# Shaping a nanobody against the toxin RelE

The target is RelE, an addiction module toxin from an unclassified Candidatus Micrarchaeota organism. Its binding site spans a helical face, a neighbouring strand and nearby loops.

Target sequence: MDSFEINFEPGWDKYFAKLDHPVQERILKKIMQLQSGIQSRHLKHGLSFFVEEIGGYRIAFKSDDTAKKRKVYFAGSHKDYEKWYKSQ

Starting nanobody: QWQLVESGGGLVQAGGSLRLSCTASGFTFRILGMGWYRQTAGNEREWVAFIGRYGSTDYADSVKGRFTISRDNAKNTVYLQMNSLKPEDTAVYYCAALVRRGGDARMYWGQGTPVTVSS

Folding the sequences together gives this model.
Amino acid sequence: MDSFEINFEPGWDKYFAKLDHPVQERILKKIMQLQSGIQSRHLKHGLSFFVEEIGGYRIAFKSDDTAKKRKVYFAGSHKDYEKWYKSQ
Amino acid sequence: QWQLVESGGGLVQAGGSLRLSCTASGFTFRILGMGWYRQTAGNEREWVAFIGRYGSTDYADSVKGRFTISRDNAKNTVYLQMNSLKPEDTAVYYCAALVRRGGDARMYWGQGTPVTVSS
């Protein structure tokens, strides 16, 4: 079985870069795990982003299951996720 | 330009040990984190262990206490010490790295190294 290729949208790290290093590493571990077929929940309102939750933090990504590609658009605190999401 | 190369796989009896190595070579950018995964035929690739750039580690529950991930930054090499091996640890083991490239980041995979644990 093929795993997902993981790519990043430019600017994905705007909020991520502000996080303490241990938190960054918890998030990076989860991003690397997006290679598997394990699914996160869709956003409310039917938007195109999947969201992975890690305590008070969020990863938003798009998934093309046919092409086996996932692209990370956001990683950061839940509070910053709400700001980012409203600007989409 | 660059690649991840795993080594150290092979055949071992249950209860035995192996050490896997993964070396990044070529033009290397800053590695943000590395991990080990494993895959059996017909199944999804399973996360095994993670090591972050700043030294955090984590393990899948099925390997905690038996496997240890470590890194030699001078050699751009990550190791997976596998002790108390069980037949259910039989898989192809893959190294993965999340690598910063200029203003972007990308995940890279090695080709895999097979491990067989016989009962």

Numbering runs sequentially along each chain, without an antibody scheme. Every structure and outcome here is a computed prediction, with no affinity measurement behind it.

At the start, the binder's CDR2 loop meets target H21, E25, K29 and M32, while CDR1 touches target L28. CDR3 reaches from target F8, W12 and D13 to M32 and Q35, and the framework lies along target K29 to G37. Each mutant is made from, and compared with, the best design so far, called the template. All swaps are in the binder.

## 1. Positions 35, 50, 52 and 97

What follows from G to A at position 35, F to H at 50, G to A at 52 and A to I at 97?

The mutant is far inferior by the score, so the template stays. Binder F50 had rested against target K29 and M32, while the other, smaller residues only grazed target M32 or E25. Crowding or lost hydrophobic contact is plausible, but the mutant cannot be placed reliably and no swap can be singled out.

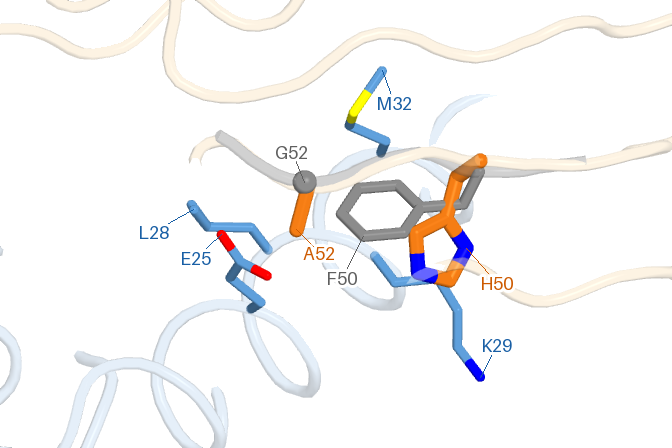
F to H at 50 and G to A at 52 overlaid on the template's pose, with old side chains gray, new ones orange and target E25, L28, K29 and M32 blue. These views use one predicted model apiece and draw its polar contacts as dashes; the text follows the consensus of the predictions, so the two can differ.

## 2. Position 104

How does D to G at position 104, in CDR3, fare?

It is predicted to boost binding and enters the template. The aspartate only brushed target F8, and glycine brushes F8, P10 and W12. Nearby, binder A105 and M107 gain backbone hydrogen bonds to the backbones of target F8 and I6, though binder L98 leaves target L28. Glycine's flexibility probably lets the loop pair with the target strand.

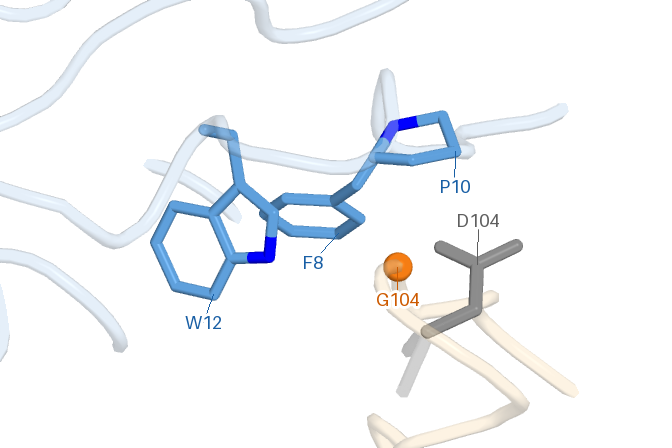
D to G at 104, beside target F8, P10 and W12.

## 3. Position 103

What about G to S at position 103, next door?

Predicted binding is about the same, and the swap is not kept. Glycine skimmed target E9 through D13, whereas serine settles against target P10, apparently an even trade.

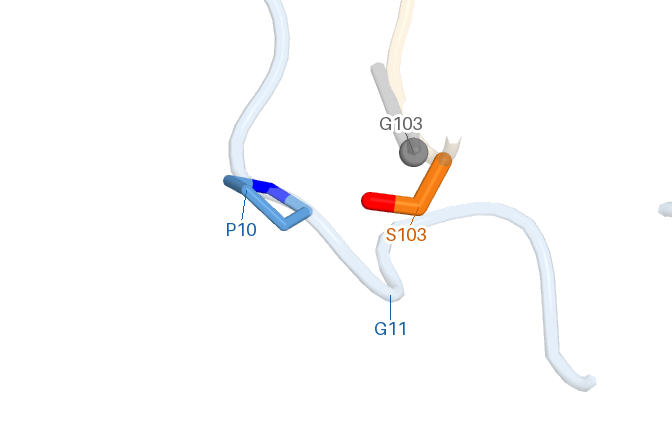
G to S at 103, with target P10 and G11.

## 4. Position 33

What does G to A at position 33, in CDR1, do?

This mutant is predicted to bind more tightly and becomes the template. Glycine hardly reached target M32. Alanine contacts target L28, and binder L98 regains its own contact there, suggesting that the methyl group fills a small hydrophobic gap.

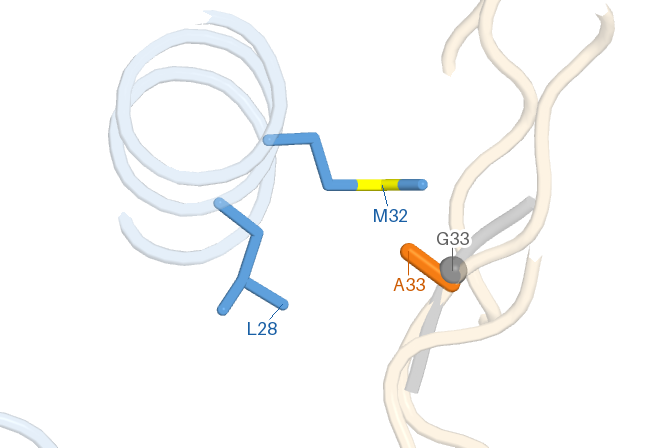
G to A at 33, near target L28 and M32.

## 5. Positions 33, 52, 54 and 56

What happens with A to F at position 33, G to H at 52, Y to G at 54 and S to K at 56?

The set is predicted to diminish binding greatly and is dropped. In the template, binder A33 meets target L28, Y54 lies against target H21 and E25, and S56 hydrogen-bonds to target E25, with binder G52 close by. The mutant has no dependable modelled placement, so added bulk and the missing ring are only possible causes.

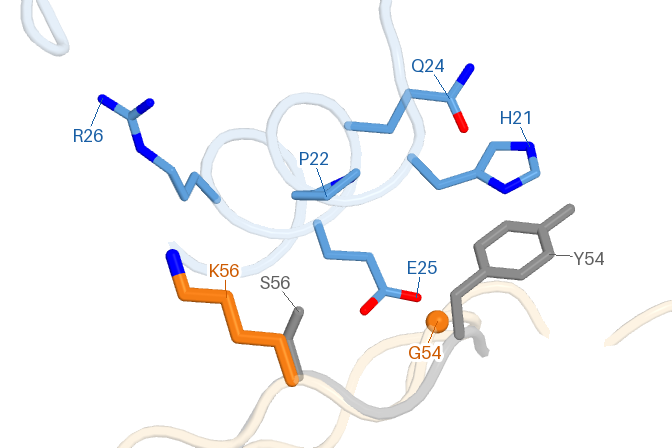
Y to G at 54 and S to K at 56 overlaid on the template's pose, near target H21, Q24 and E25.

## 6. Position 107

How does CDR3 respond to M to F at position 107?

The mutant is predicted to bind more weakly, so methionine stays. It touches target I6, M32 and Q35 and pairs with the I6 backbone, while phenylalanine keeps only the M32 contact. The rigid ring may push the loop off the strand.

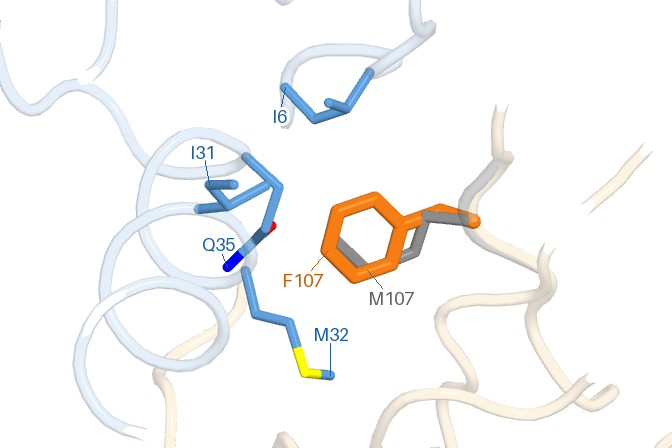
M to F at 107, among target I6, I31, M32 and Q35.

## 7. Position 56

What comes of S to L at position 56, in CDR2?

The mutant is roughly level by the score, and serine remains. Leucine retains the packing and backbone hydrogen bond with target E25 but lacks the hydroxyl's bond, and binder W47 loses touch with target K29. That hydroxyl therefore seems dispensable.

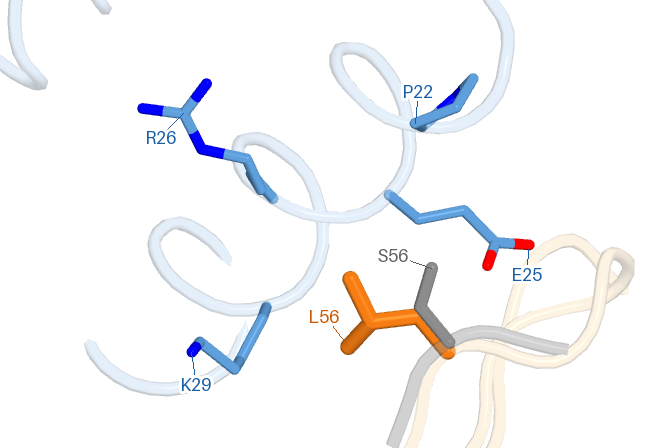
S to L at 56, with target P22, E25, R26 and K29.

## 8. Positions 58, 98, 104 and 105

What results from D to Q at position 58, L to K at 98, G to M at 104 and A to V at 105?

The mutant is predicted to bind far more weakly and is discarded. In the template, binder D58 forms a salt bridge with target K29, L98 sits among target F8, L28 and M32, and binder G104 and A105 run beside target F8. Burying lysine among hydrophobic residues could be costly, but with several swaps and no trustworthy pose the cause stays open.

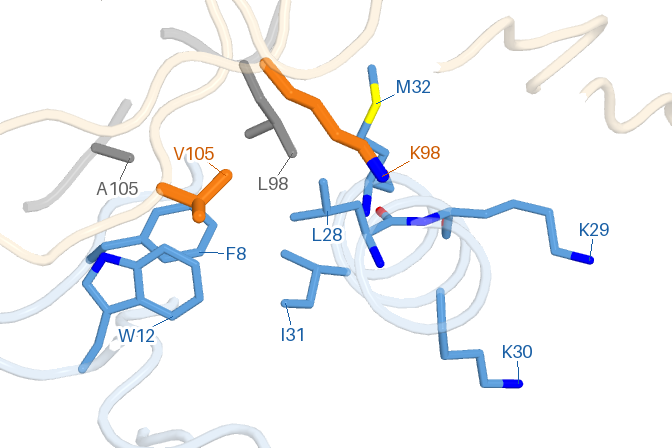
L to K at 98 and A to V at 105 overlaid on the template's pose, near target F8, W12, L28 and M32.

## 9. Position 50

What is the effect of F to D at position 50?

It is predicted to diminish binding sharply, and phenylalanine stays. The ring spans target E25, L28, K29 and M32. Aspartate instead makes a salt bridge to target K29 and a hydrogen bond to target Q33. Contacts shift elsewhere too, and binder A105 loses its backbone bond to target F8. New polar links apparently cannot replace broad aromatic packing.

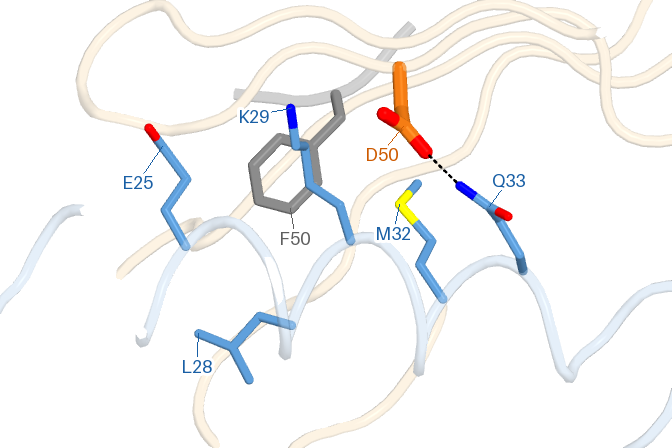
F to D at 50, facing target E25, L28, K29, M32 and Q33.

## 10. Positions 101 and 105

How do R to T at position 101 and A to G at 105 fare together?

The pair is superior by the score and is carried forward. Neither residue at 101 holds a lasting target contact. Glycine at 105 keeps the backbone bond to target F8 but gives up alanine's packing there. These contacts do not explain the gain.

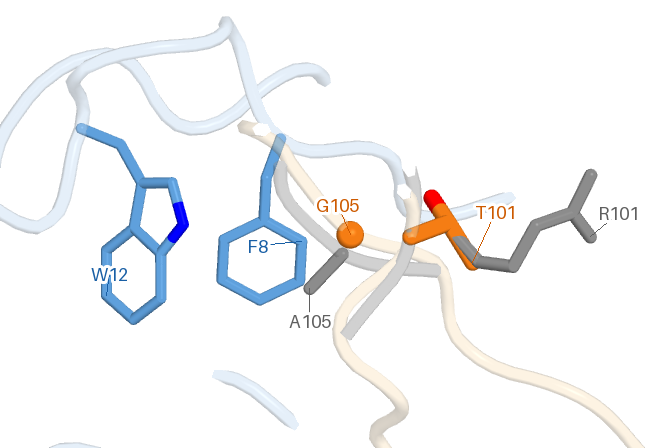
A to G at 105 and R to T at 101, with target F8 and W12.

## 11. Position 105

What does G to F at position 105 bring?

It is far inferior by the score, so glycine remains. The ring lies against target F8 and W12, but the backbone bond to F8 disappears. Binder M107 also loses target I6, and binder A33 loses target L28. The bulk probably levers CDR3 away from the strand.

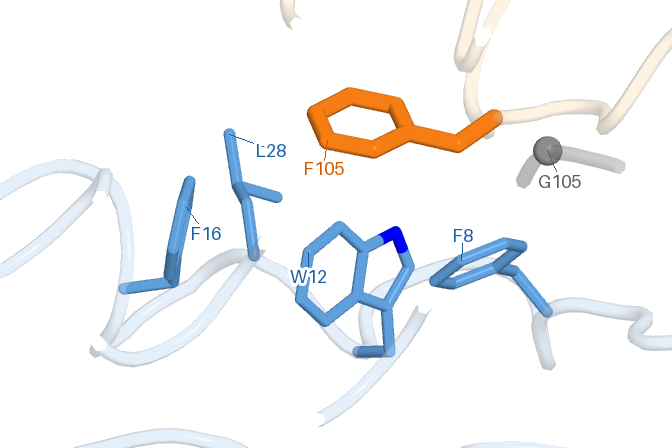
G to F at 105, beside target F8, W12, F16 and L28.

## 12. Positions 100, 102, 103 and 107

What follows from R to A at position 100, G to Y at 102, G to S at 103 and M to L at 107?

Together they are predicted to boost binding, giving a new template. Binder R100 no longer had a stable target contact, whereas alanine nestles against target F8 and W12. The backbone bond to target G11 passes from binder position 103 to 102, and the binder's T101 backbone bonds to target W12. Leucine preserves methionine's contacts with target I6 and M32. The loop may fit more snugly, though no swap earns the credit alone.

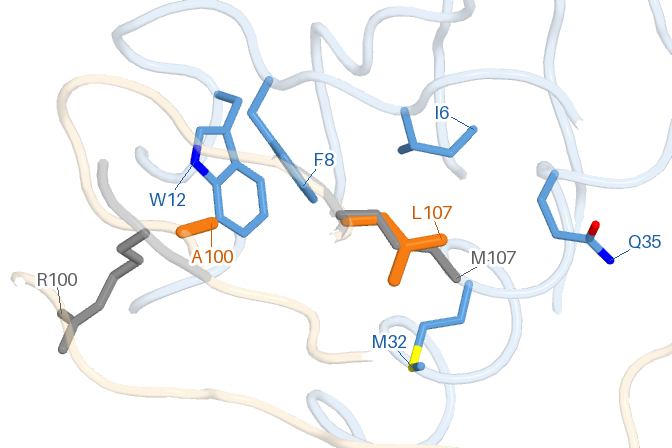
M to L at 107 and R to A at 100, with target I6, F8, W12 and M32.

## 13. Positions 32 and 54

What happens with L to Q at position 32 and Y to F at 54?

The mutant is predicted to bind more weakly and is set aside. Position 32 still meets target L28, and 54 still meets target H21 and E25, so the contacts offer no explanation. Polar glutamine may suit target L28 less well, or the tyrosine hydroxyl may matter.

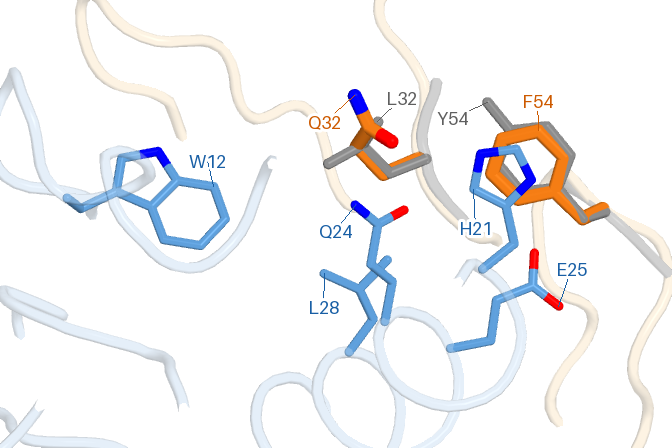
Y to F at 54 and L to Q at 32, near target W12, H21, E25 and L28.

## 14. Positions 55, 102, 103 and 107

How about G to S at position 55, Y to F at 102, S to D at 103 and L to R at 107?

This combination is inferior by the score, and the template holds. Arginine keeps the target I6 contacts and bonds to the backbones of target F4 and M32, but loses leucine's packing against M32. Binder position 102 releases target G11, and A100 leaves target F8 and W12, while binder positions 55 and 103 stay peripheral. Fresh contacts elsewhere with target N7 and W12 seem not to compensate.

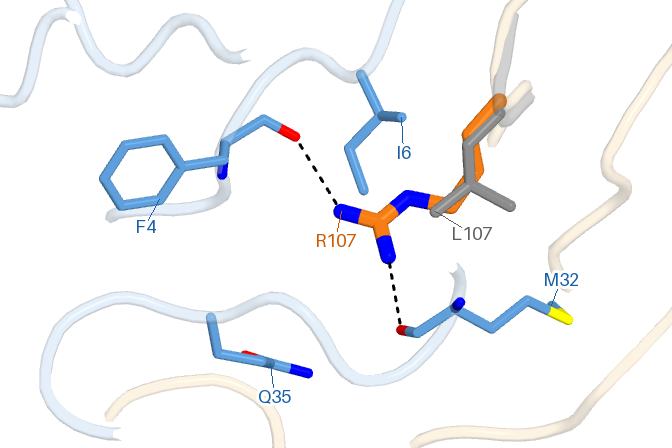
L to R at 107, among target F4, I6, M32 and Q35.

## 15. Position 103

What does S to T at position 103 do?

Predicted binding is essentially unchanged, and serine is retained. Both residues merely graze target P10, so the extra methyl probably has little to engage.

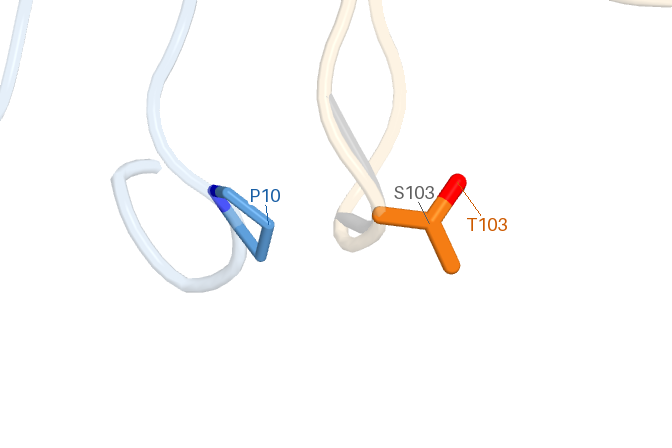
S to T at 103, beside target P10.

## 16. Position 100

What comes of A to L at position 100?

The swap is predicted to diminish binding and is not adopted. Alanine touches target F8 and W12, and leucine only W12. Binder T101 and Y102 lose their backbone bonds to target W12 and G11, although binder G104 gains one to W12. The larger side chain seems to displace the loop.

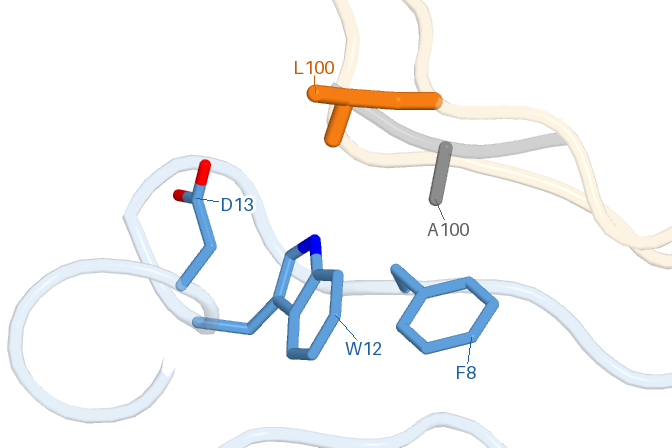
A to L at 100, with target F8, W12 and D13.

## What RelE wants from a binder

The best design overall is mutant 12, far superior to the start by the score and with a confidently predicted interface. It carries A33, A100, T101, Y102, S103, G104, G105 and L107.

Final nanobody: QWQLVESGGGLVQAGGSLRLSCTASGFTFRILAMGWYRQTAGNEREWVAFIGRYGSTDYADSVKGRFTISRDNAKNTVYLQMNSLKPEDTAVYYCAALVATYSGGRLYWGQGTPVTVSS

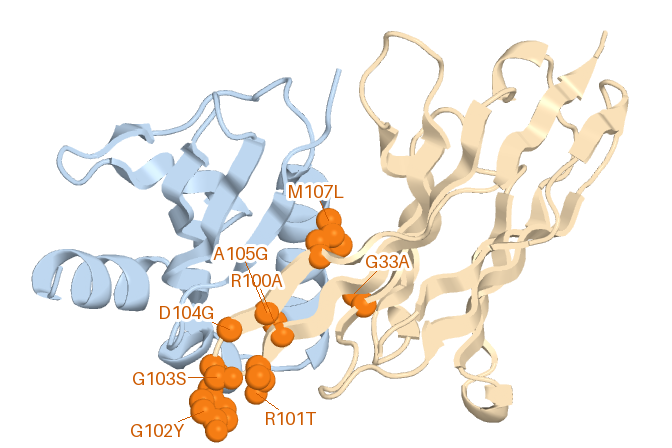
The whole final complex, with the target pale blue, the binder pale orange and side chains that differ from the start as orange spheres.

The predictions favor hydrophobic cover over target L28 and M32, supplied by an aromatic ring at binder position 50, a small alanine at 33 and leucines at 32 and 98. Around it, binder Y54 meets target H21 and E25, and D58 pairs with target K29, though positions 32, 54, 58 and 98 are never changed alone. Binder framework residues Y37, R45 and W109 contact target Q35 and remain untested.

Along target I6, F8 and G11, the predictions favor backbone pairing with CDR3, with glycines at binder positions 104 and 105, alanine at 100, and leucine or methionine at 107. Binder positions 56 and 103 tolerate the single swaps tried. The changes to avoid, by these predictions, are aspartate at 50, phenylalanine at 105 or 107, and leucine at 100, each of which also disturbs that backbone pairing.